# Shaping a nanobody against ribosomal protein L27

A phenylalanine ends the chain of the putative 60S ribosomal protein L27 from Trypanosomatidae, offering a binder a large, oily ring to hold. In this run, a script changed a nanobody against that protein, making each mutant from the best design so far. All structures and binding effects here were predicted by a model, and none was measured in an experiment.

Target sequence: MKFLKPGKVVIMTSGRYAGKKAVIVQNTDTRNKERPYGHSLLAGIKKYPRKVVRGMSKRSITRRSQVGVFLRVVNHKHFLPTRYNMDLSRELRGRINVSDASKKAKSKQLVKRLFQARYNAGNNRWFFQRLRF

Starting nanobody: AVQLQASGGGFVQPGGSLRLSCAASGFTSGLFIEGWFRQAPGKEREFVSSILWPGILINYADSVKGRFTISRDNSKNTVYLQMNSLRAEDTATYYCAKKELGTDPAEAKYWGQGTQVTVSS

Predicted complex (target, then binder):
Amino acid sequence: MKFLKPGKVVIMTSGRYAGKKAVIVQNTDTRNKERPYGHSLLAGIKKYPRKVVRGMSKRSITRRSQVGVFLRVVNHKHFLPTRYNMDLSRELRGRINVSDASKKAKSKQLVKRLFQARYNAGNNRWFFQRLRF
Amino acid sequence: AVQLQASGGGFVQPGGSLRLSCAASGFTSGLFIEGWFRQAPGKEREFVSSILWPGILINYADSVKGRFTISRDNSKNTVYLQMNSLRAEDTATYYCAKKELGTDPAEAKYWGQGTQVTVSS
């Protein structure tokens, strides 16, 4: 199986973000001393945008449309792949660094901008919808 | 062939309890939200509860919160609905369902045949 590559949309199955959608930014199948199993760097949704309707103020629309994001290294056993892809490779190539808190914060800001742009443009609509029956 | 078998319904007095089961067979690997819906005579089918495999993202309709508990047994591929403190308004046919996630353009939905729950004196 080779579905764990950059751009694959996944669903978190454990932890504080369980049930949230994420996209693989980097994938590592190689085990090492610190991580004896496969892991991926995930950019995911922390807070889904809320529905907006005609008649809301501009301030309310802006506030409710915001996408909260997270950026985390996650063991492969804590997420499941979907058939969806969200290819951010061009925008993220060489720009994501989680080696220290400052670089991680900047990378998270980039992820936020990219997710927000995709949502505002109406792209990748399934990704920005909460999982619900 | 895929199959959902709902069972455990019956007649019970107000304040009583029942446990519904939904056994799934024939499904290929995939990511599913599973759940329970109910339909009373003369009413539209309504959401009761849902759970994401392997046992997370649990939701309840407001009318059943605190009284009903959804769970699953992964080894039996079976979803349960424990219904406590039953009331007359809980009388309905209860349907279990699965919705496959991550498929485009429409996520496939599968329904069981339903099991009757009647709450009456």
């Amino acid at each position: 199986m080779k579905f764990l590559k950059p751009g694959k949309v996944v669903i978190m199955t454990s932890g504080r973000y369980a049930g949230k959608k994420a996209v693989i930014v980097q994938n590592t199948d190689t085990r090492n001393k610190e991580r004896p199993y496969g892991h991926s760097l995930l950019a995911g949704i922390k807070k889904y945008p809320r529905k907006v309707v005609r008649g809301m103020s501009k301030r309310s629309i802006t506030r409710r449309s915001q996408v909260g994001v997270f950026l985390r290294v996650v063991n492969h056993k804590h997420f499941l792949p979907t058939r969806y892809n969200m290819d951010l490779s061009r925008e993220l190539r060489g720009r994501i660094n989680v080696s220290d808190a400052s670089k991680k914060a900047k990378s998270k800001q980039l992820v936020k901008r990219l997710f927000q742009a995709r949502y505002n443009a109406g792209n990748n609509r399934w990704f920005f919808q909460r999982l619900r029956f | 062939a895929v199959q959902l078998q709902a069972s455990g319904g019956g007649f019970v007095q107000p304040g009583g309890s029942l446990r519904l089961s939904c056994a799934a067979s024939g499904f290929t690997s995939g990511l599913f939200i599973e759940g329970w819906f109910r339909q009373a005579p003369g009413k539209e089918r309504e959401f009761v509860s849902s759970i994401l495999w392997p046992g997370i993202l649990i939701n309840y309709a407001d009318s059943v919160k605190g009284r009903f508990t959804i769970s699953r047994d992964n080894s039996k591929n079976t979803v349960y609905l424990q219904m406590n403190s039953l009331r007359a308004e809980d009388t309905a046919t209860y349907y279990c369902a699965k919705k496959e996630l991550g498929t485009d353009p429409a996520e496939a939905k599968y329904w069981g045949q339903g099991t009757q729950v009647t709450v009456s004196s």

Numbering is sequential along each chain, with no antibody scheme. At the start, the nanobody's I33, F37, A97 and K99 surrounded that terminal ring, the target's F133. Its three binding loops, CDR1 to CDR3, also reached the target's I11, T13, G19, L80, Y84, L131 and R132.

## 1. L101I and E107D

With L101I and E107D in CDR3, predicted affinity was higher, and both were kept. Leucine 101 had rested on the target's L131, while isoleucine also reached W126. Position 107, previously without a steady partner, now grazed the target's Y84 and W126. Broader hydrophobic contact may have helped, though neither change was tested alone.

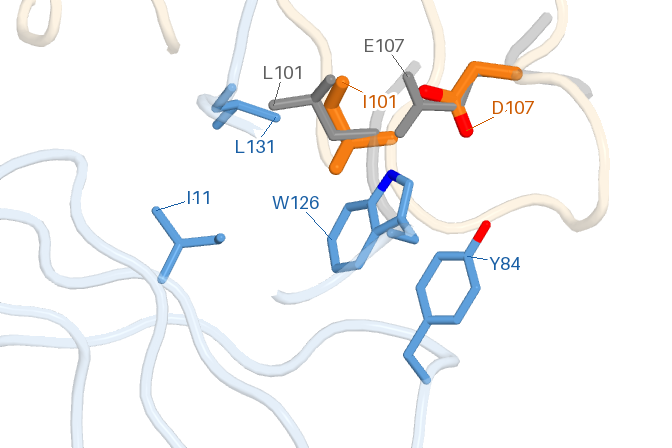
L101I and E107D near the target's Y84, W126 and L131, with old side chains gray, new ones orange and target residues blue. The close-ups each come from a single predicted structure, whose polar contacts are dashed; the discussion ignores those that don't recur across predictions.

## 2. L57I and D107Y

The mutant carrying L57I and D107Y ranked far worse and was dropped. L57 in CDR2 had lain against the target's G19 and L131, and D107 had brushed Y84 and W126. The mutant could not be placed reliably, so its contacts offered no explanation.

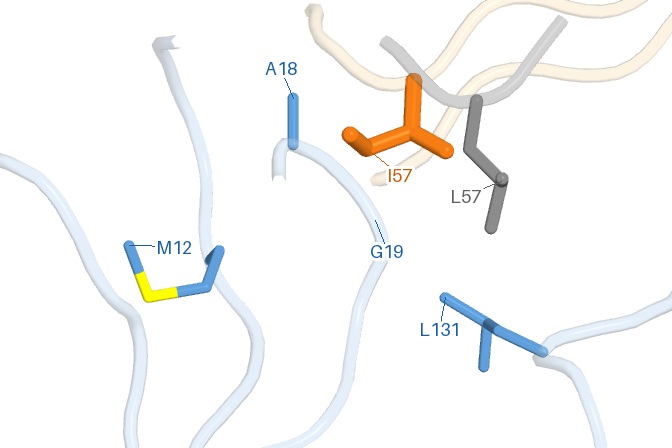
L57I beside the target's M12, A18, G19 and L131.

## 3. K109I

K109I left predicted binding essentially unchanged and was not adopted. The CDR3 lysine had only skimmed the target's F133, whereas isoleucine settled against it, as did the nanobody's S50. More contact with the ring brought no evident benefit.

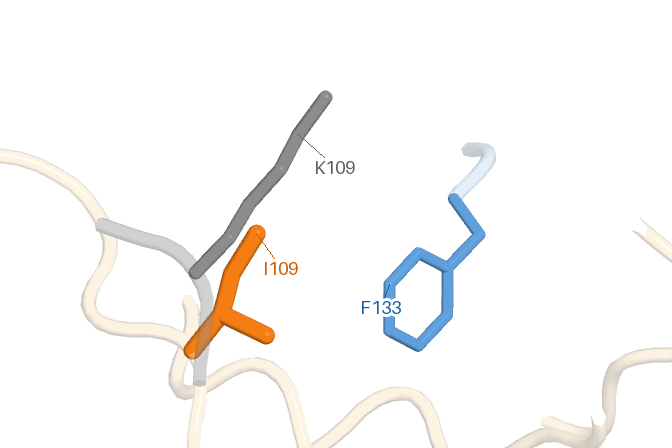
K109I next to the target's F133.

## 4. E34Y, A97L and T103V

Computed binding went down with E34Y, A97L and T103V, so they were discarded. A97 had sat against the target's F133, with E34 at the ring's margin, and T103 had lightly touched the target's R83 and Y84. Two larger side chains might have crowded F133, but there was no dependable structure to confirm it.

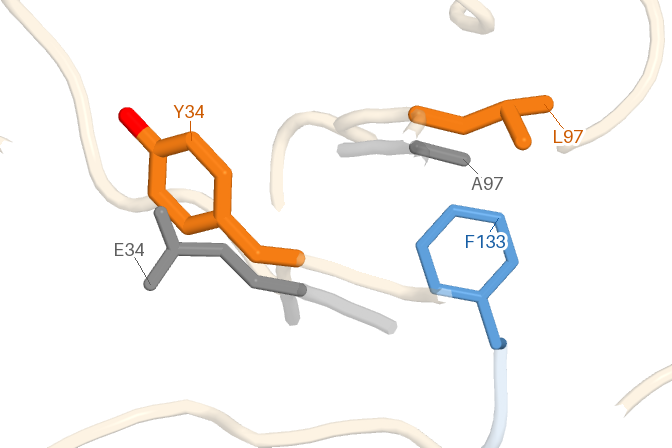
A97L and E34Y around the target's F133.

## 5. S50N and D107R

S50N with D107R was far inferior by the score and was set aside. S50 in CDR2 had made slight contact with the target's F133, and D107 with Y84 and W126. Both replacements added bulk and arginine reversed a charge, but the modelled complex was too uncertain to show what mattered.

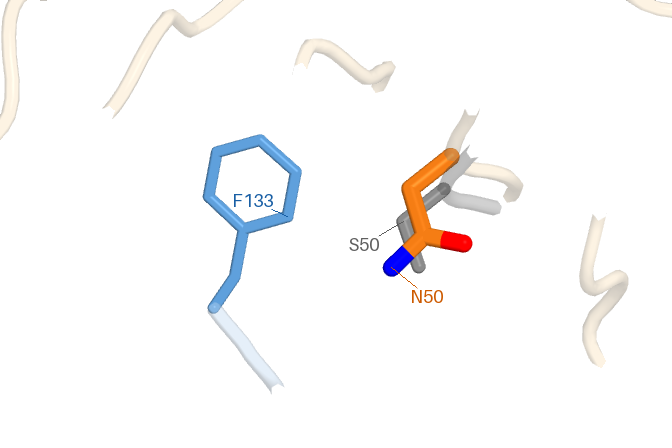
S50N near the target's F133.

## 6. L31F and I101L

Predicted binding was reduced by L31F and I101L, and neither stayed. L31 in CDR1 had nestled against the target's I11 and L80, and I101 against W126 and L131. No trustworthy arrangement emerged. The ring may have been too large at 31, or undoing the earlier change at 101 may have hurt.

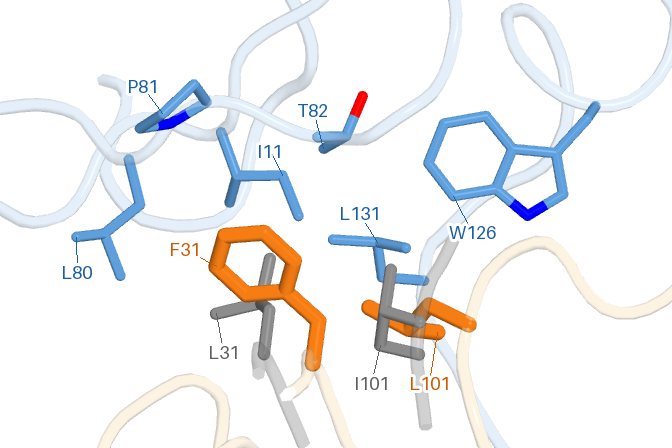
I101L and L31F among the target's I11, L80, W126 and L131.

## 7. T103G

On its own, T103G improved predicted binding and was carried forward. Threonine had hardly met the target's R83 and Y84, whereas glycine hydrogen-bonded to R83 through its backbone. Having no side chain, glycine can take shapes that threonine resists, which probably let CDR3 fit more closely.

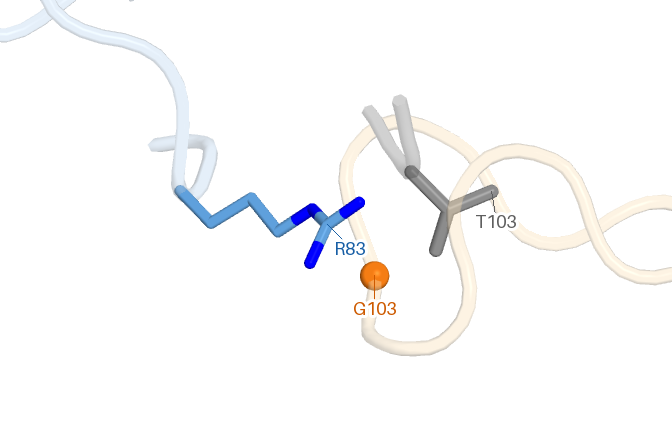
T103G by the target's R83, with the old binder laid onto the new pose.

## 8. L31I and L52Y

Predicted affinity was much lower with L31I and L52Y, and the pair was rejected. Position 31 moved from the target's I11 to T82. L52 in CDR2 had grazed the target's I11, G19 and L131. Tyrosine leaned on L131, while the nanobody's L57 lost its hold there. The bulky ring may have shifted the fit, although its effect was not isolated.

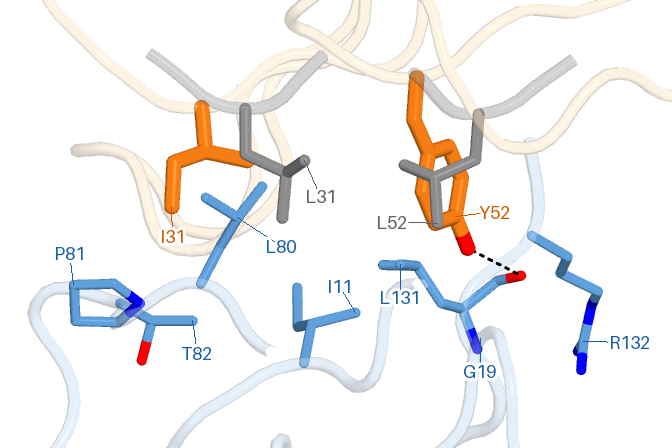
L52Y and L31I with the target's I11, G19, T82 and L131.

## 9. G30P, G55I and D104Y

Together, G30P, G55I and D104Y ranked better, giving a new best design so far. Neither glycine had had a steady partner. Now P30 brushed the target's L80, and I55 covered T13 and A18. Y104 lay against the target's R83, which aspartate had scarcely touched, and aromatic rings generally pair well with arginine's flat end.

Elsewhere, the nanobody's L52 and A106 gained contact with the target's L131 and R83, respectively, and its D107 hydrogen-bonded to the target's Y84. The nanobody's W53 let go of the target's L80, and its P54 and I56 left T13. With so much rearranged, no single change could take the credit.

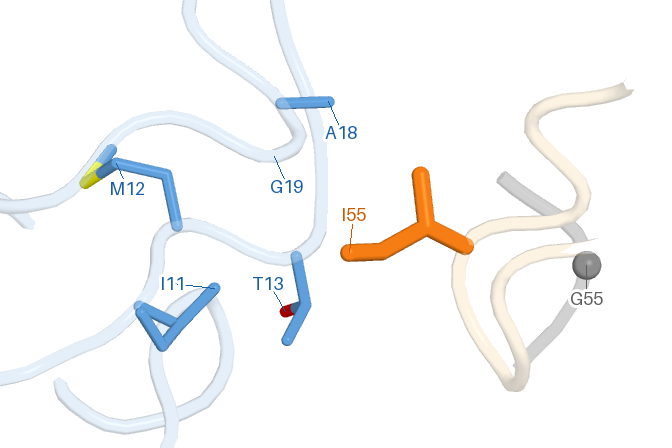
G55I beside the target's T13, A18 and G19.

## 10. I33A and A106G

I33A plus A106G proved inferior by the score and was not kept. I33 in CDR1 had spanned the target's R132 and F133, but alanine reached only F133. Glycine at 106 barely met the target's R83. Although the nanobody's I55 picked up the target's G19, its D107 lost the bond to Y84 and its W111 came off F133. The smaller residues probably gave up useful packing.

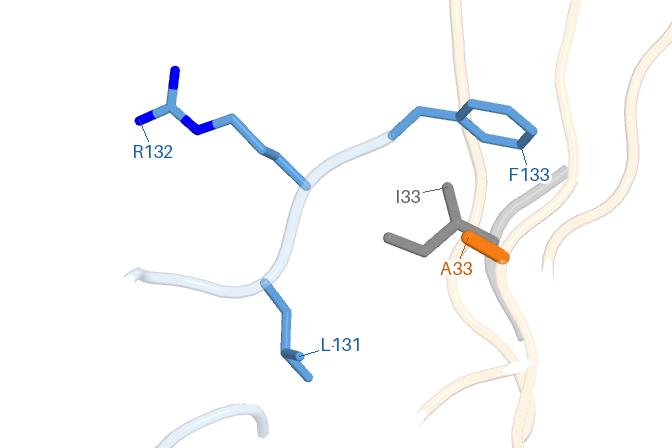
I33A near the target's L131, R132 and F133.

## 11. P30D, Y104P and A106G

The combination of P30D, Y104P and A106G lowered predicted affinity and was dropped. Position 30 still only skimmed the target's L80, while 104 and 106 both slipped from close to marginal contact with R83. A looser grip on that arginine was a plausible cause.

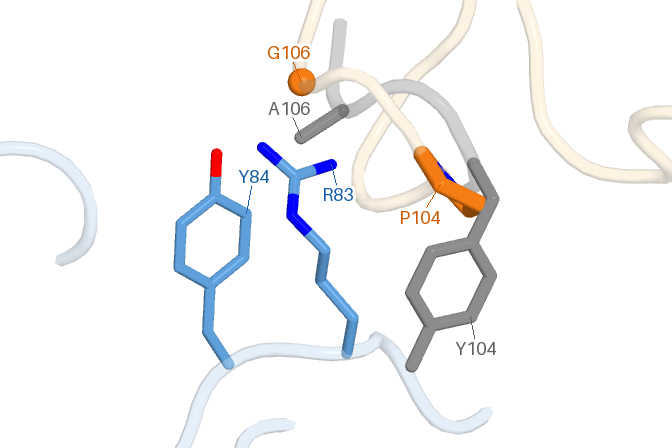
Y104P and A106G by the target's R83 and Y84.

## 12. L52E and K98V

Computed binding went down sharply with L52E and K98V, and both were discarded. L52 had pressed against the target's L131, and K98 had just reached F133. A charge beside oily L131 could be costly, but without a credible model of the complex this remained a guess.

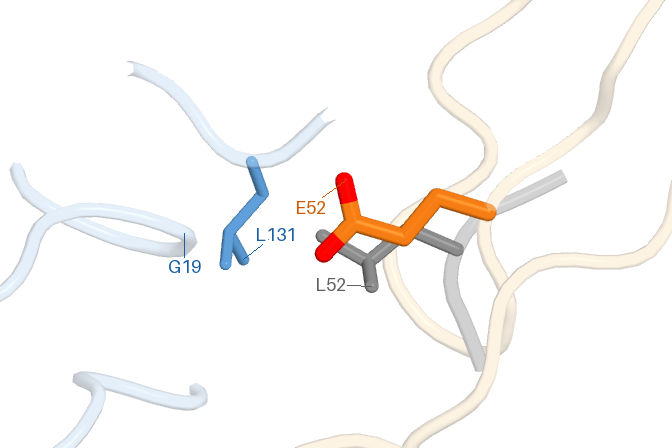
L52E alongside the target's G19 and L131.

## 13. L31I and L57K

With L31I and L57K, computed binding went up, and both were retained. Leucine 31 had contacted the target's I11, and isoleucine bridged I11 and L80. Position 57 had no stable target contact before or after, and the nanobody's D107 lost its bond to the target's Y84. The hydrophobic bridge may have helped, though a contribution from lysine could not be excluded. L31I had also appeared in mutant 8, which pointed to L52Y or the different surroundings as the trouble there.

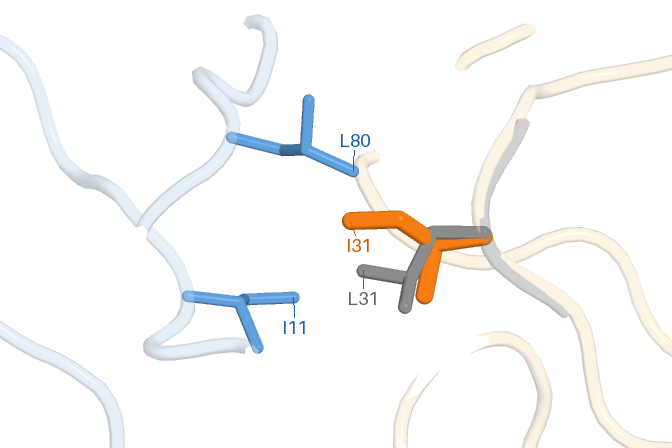
L31I with the target's I11 and L80.

## 14. I55S, A97M and K109L

Predicted binding was greatly reduced by I55S, A97M and K109L, so none was adopted. Serine at 55 kept the target's T13 but lost A18, while the nanobody's P54 regained T13. Methionine at 97 contacted the target's F133 as alanine had, but position 109 lost that ring. Either loss, or the added bulk at 97, could have contributed.

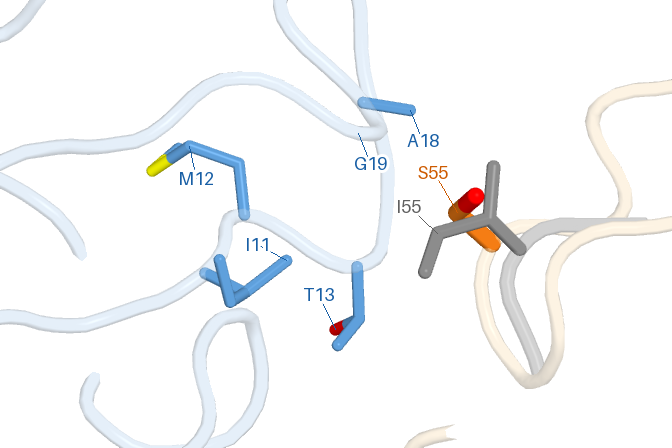
I55S near the target's T13, A18 and G19.

## 15. P54T and G102Y

The mutant with P54T and G102Y ranked far worse and was rejected. Position 54 gave up faint contacts with the target's T13 and L80. G102 had shared a backbone-to-backbone hydrogen bond with the target's R83. Tyrosine instead bonded to the backbone of the target's P81 and rested on P81 and T82. These new contacts apparently did not make up for the lost ones.

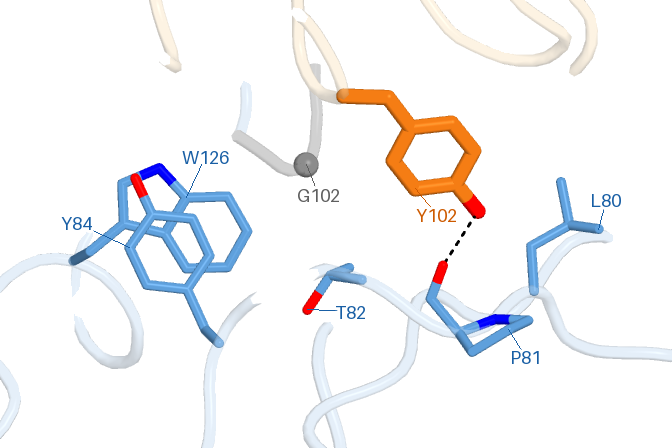
G102Y among the target's L80, P81, T82 and Y84.

## What this target wants from a binder

The best design overall was mutant 13: AVQLQASGGGFVQPGGSLRLSCAASGFTSPIFIEGWFRQAPGKEREFVSSILWPIIKINYADSVKGRFTISRDNSKNTVYLQMNSLRAEDTATYYCAKKEIGGYPADAKYWGQGTQVTVSS

It carried G30P, L31I, G55I, L57K, L101I, T103G, D104Y and E107D. It ranked far better than the start, and its interface was predicted with moderate confidence.

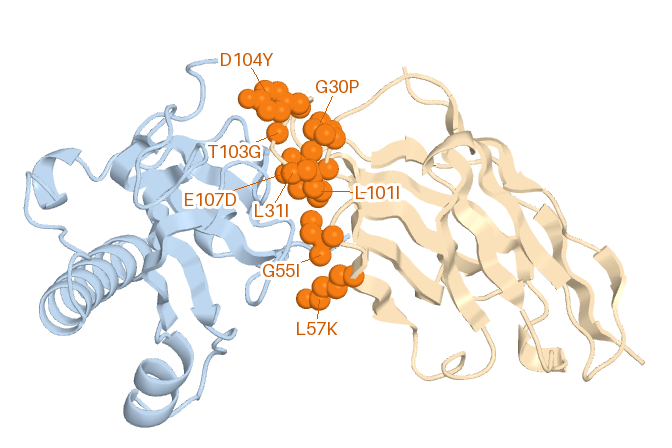
The final complex, with the target pale blue, the nanobody pale orange and side chains that differ from the start as orange spheres.

The predictions favored enclosing the target's F133 with the nanobody's I33, F37, A97, K99, K109 and W111, with K99 also bonding to the backbone of the target's R132. They favored medium-sized aliphatic side chains nearby: I31 on the target's I11 and L80, I55 on T13 and A18, and L52 and I101 on L131. At the target's R83, they preferred backbone hydrogen bonds from glycines at 102 and 103, followed by a tyrosine at 104. The nanobody's short, acidic D107 ended up hydrogen-bonded to the target's W126.

The changes to avoid were less certain, since each was tested alongside others. The predictions disfavored mutants with more bulk at nanobody positions 97, 102 or 107, a ring at 31, a ring or negative charge at 52, or smaller residues at 33, 55, 104 or 106.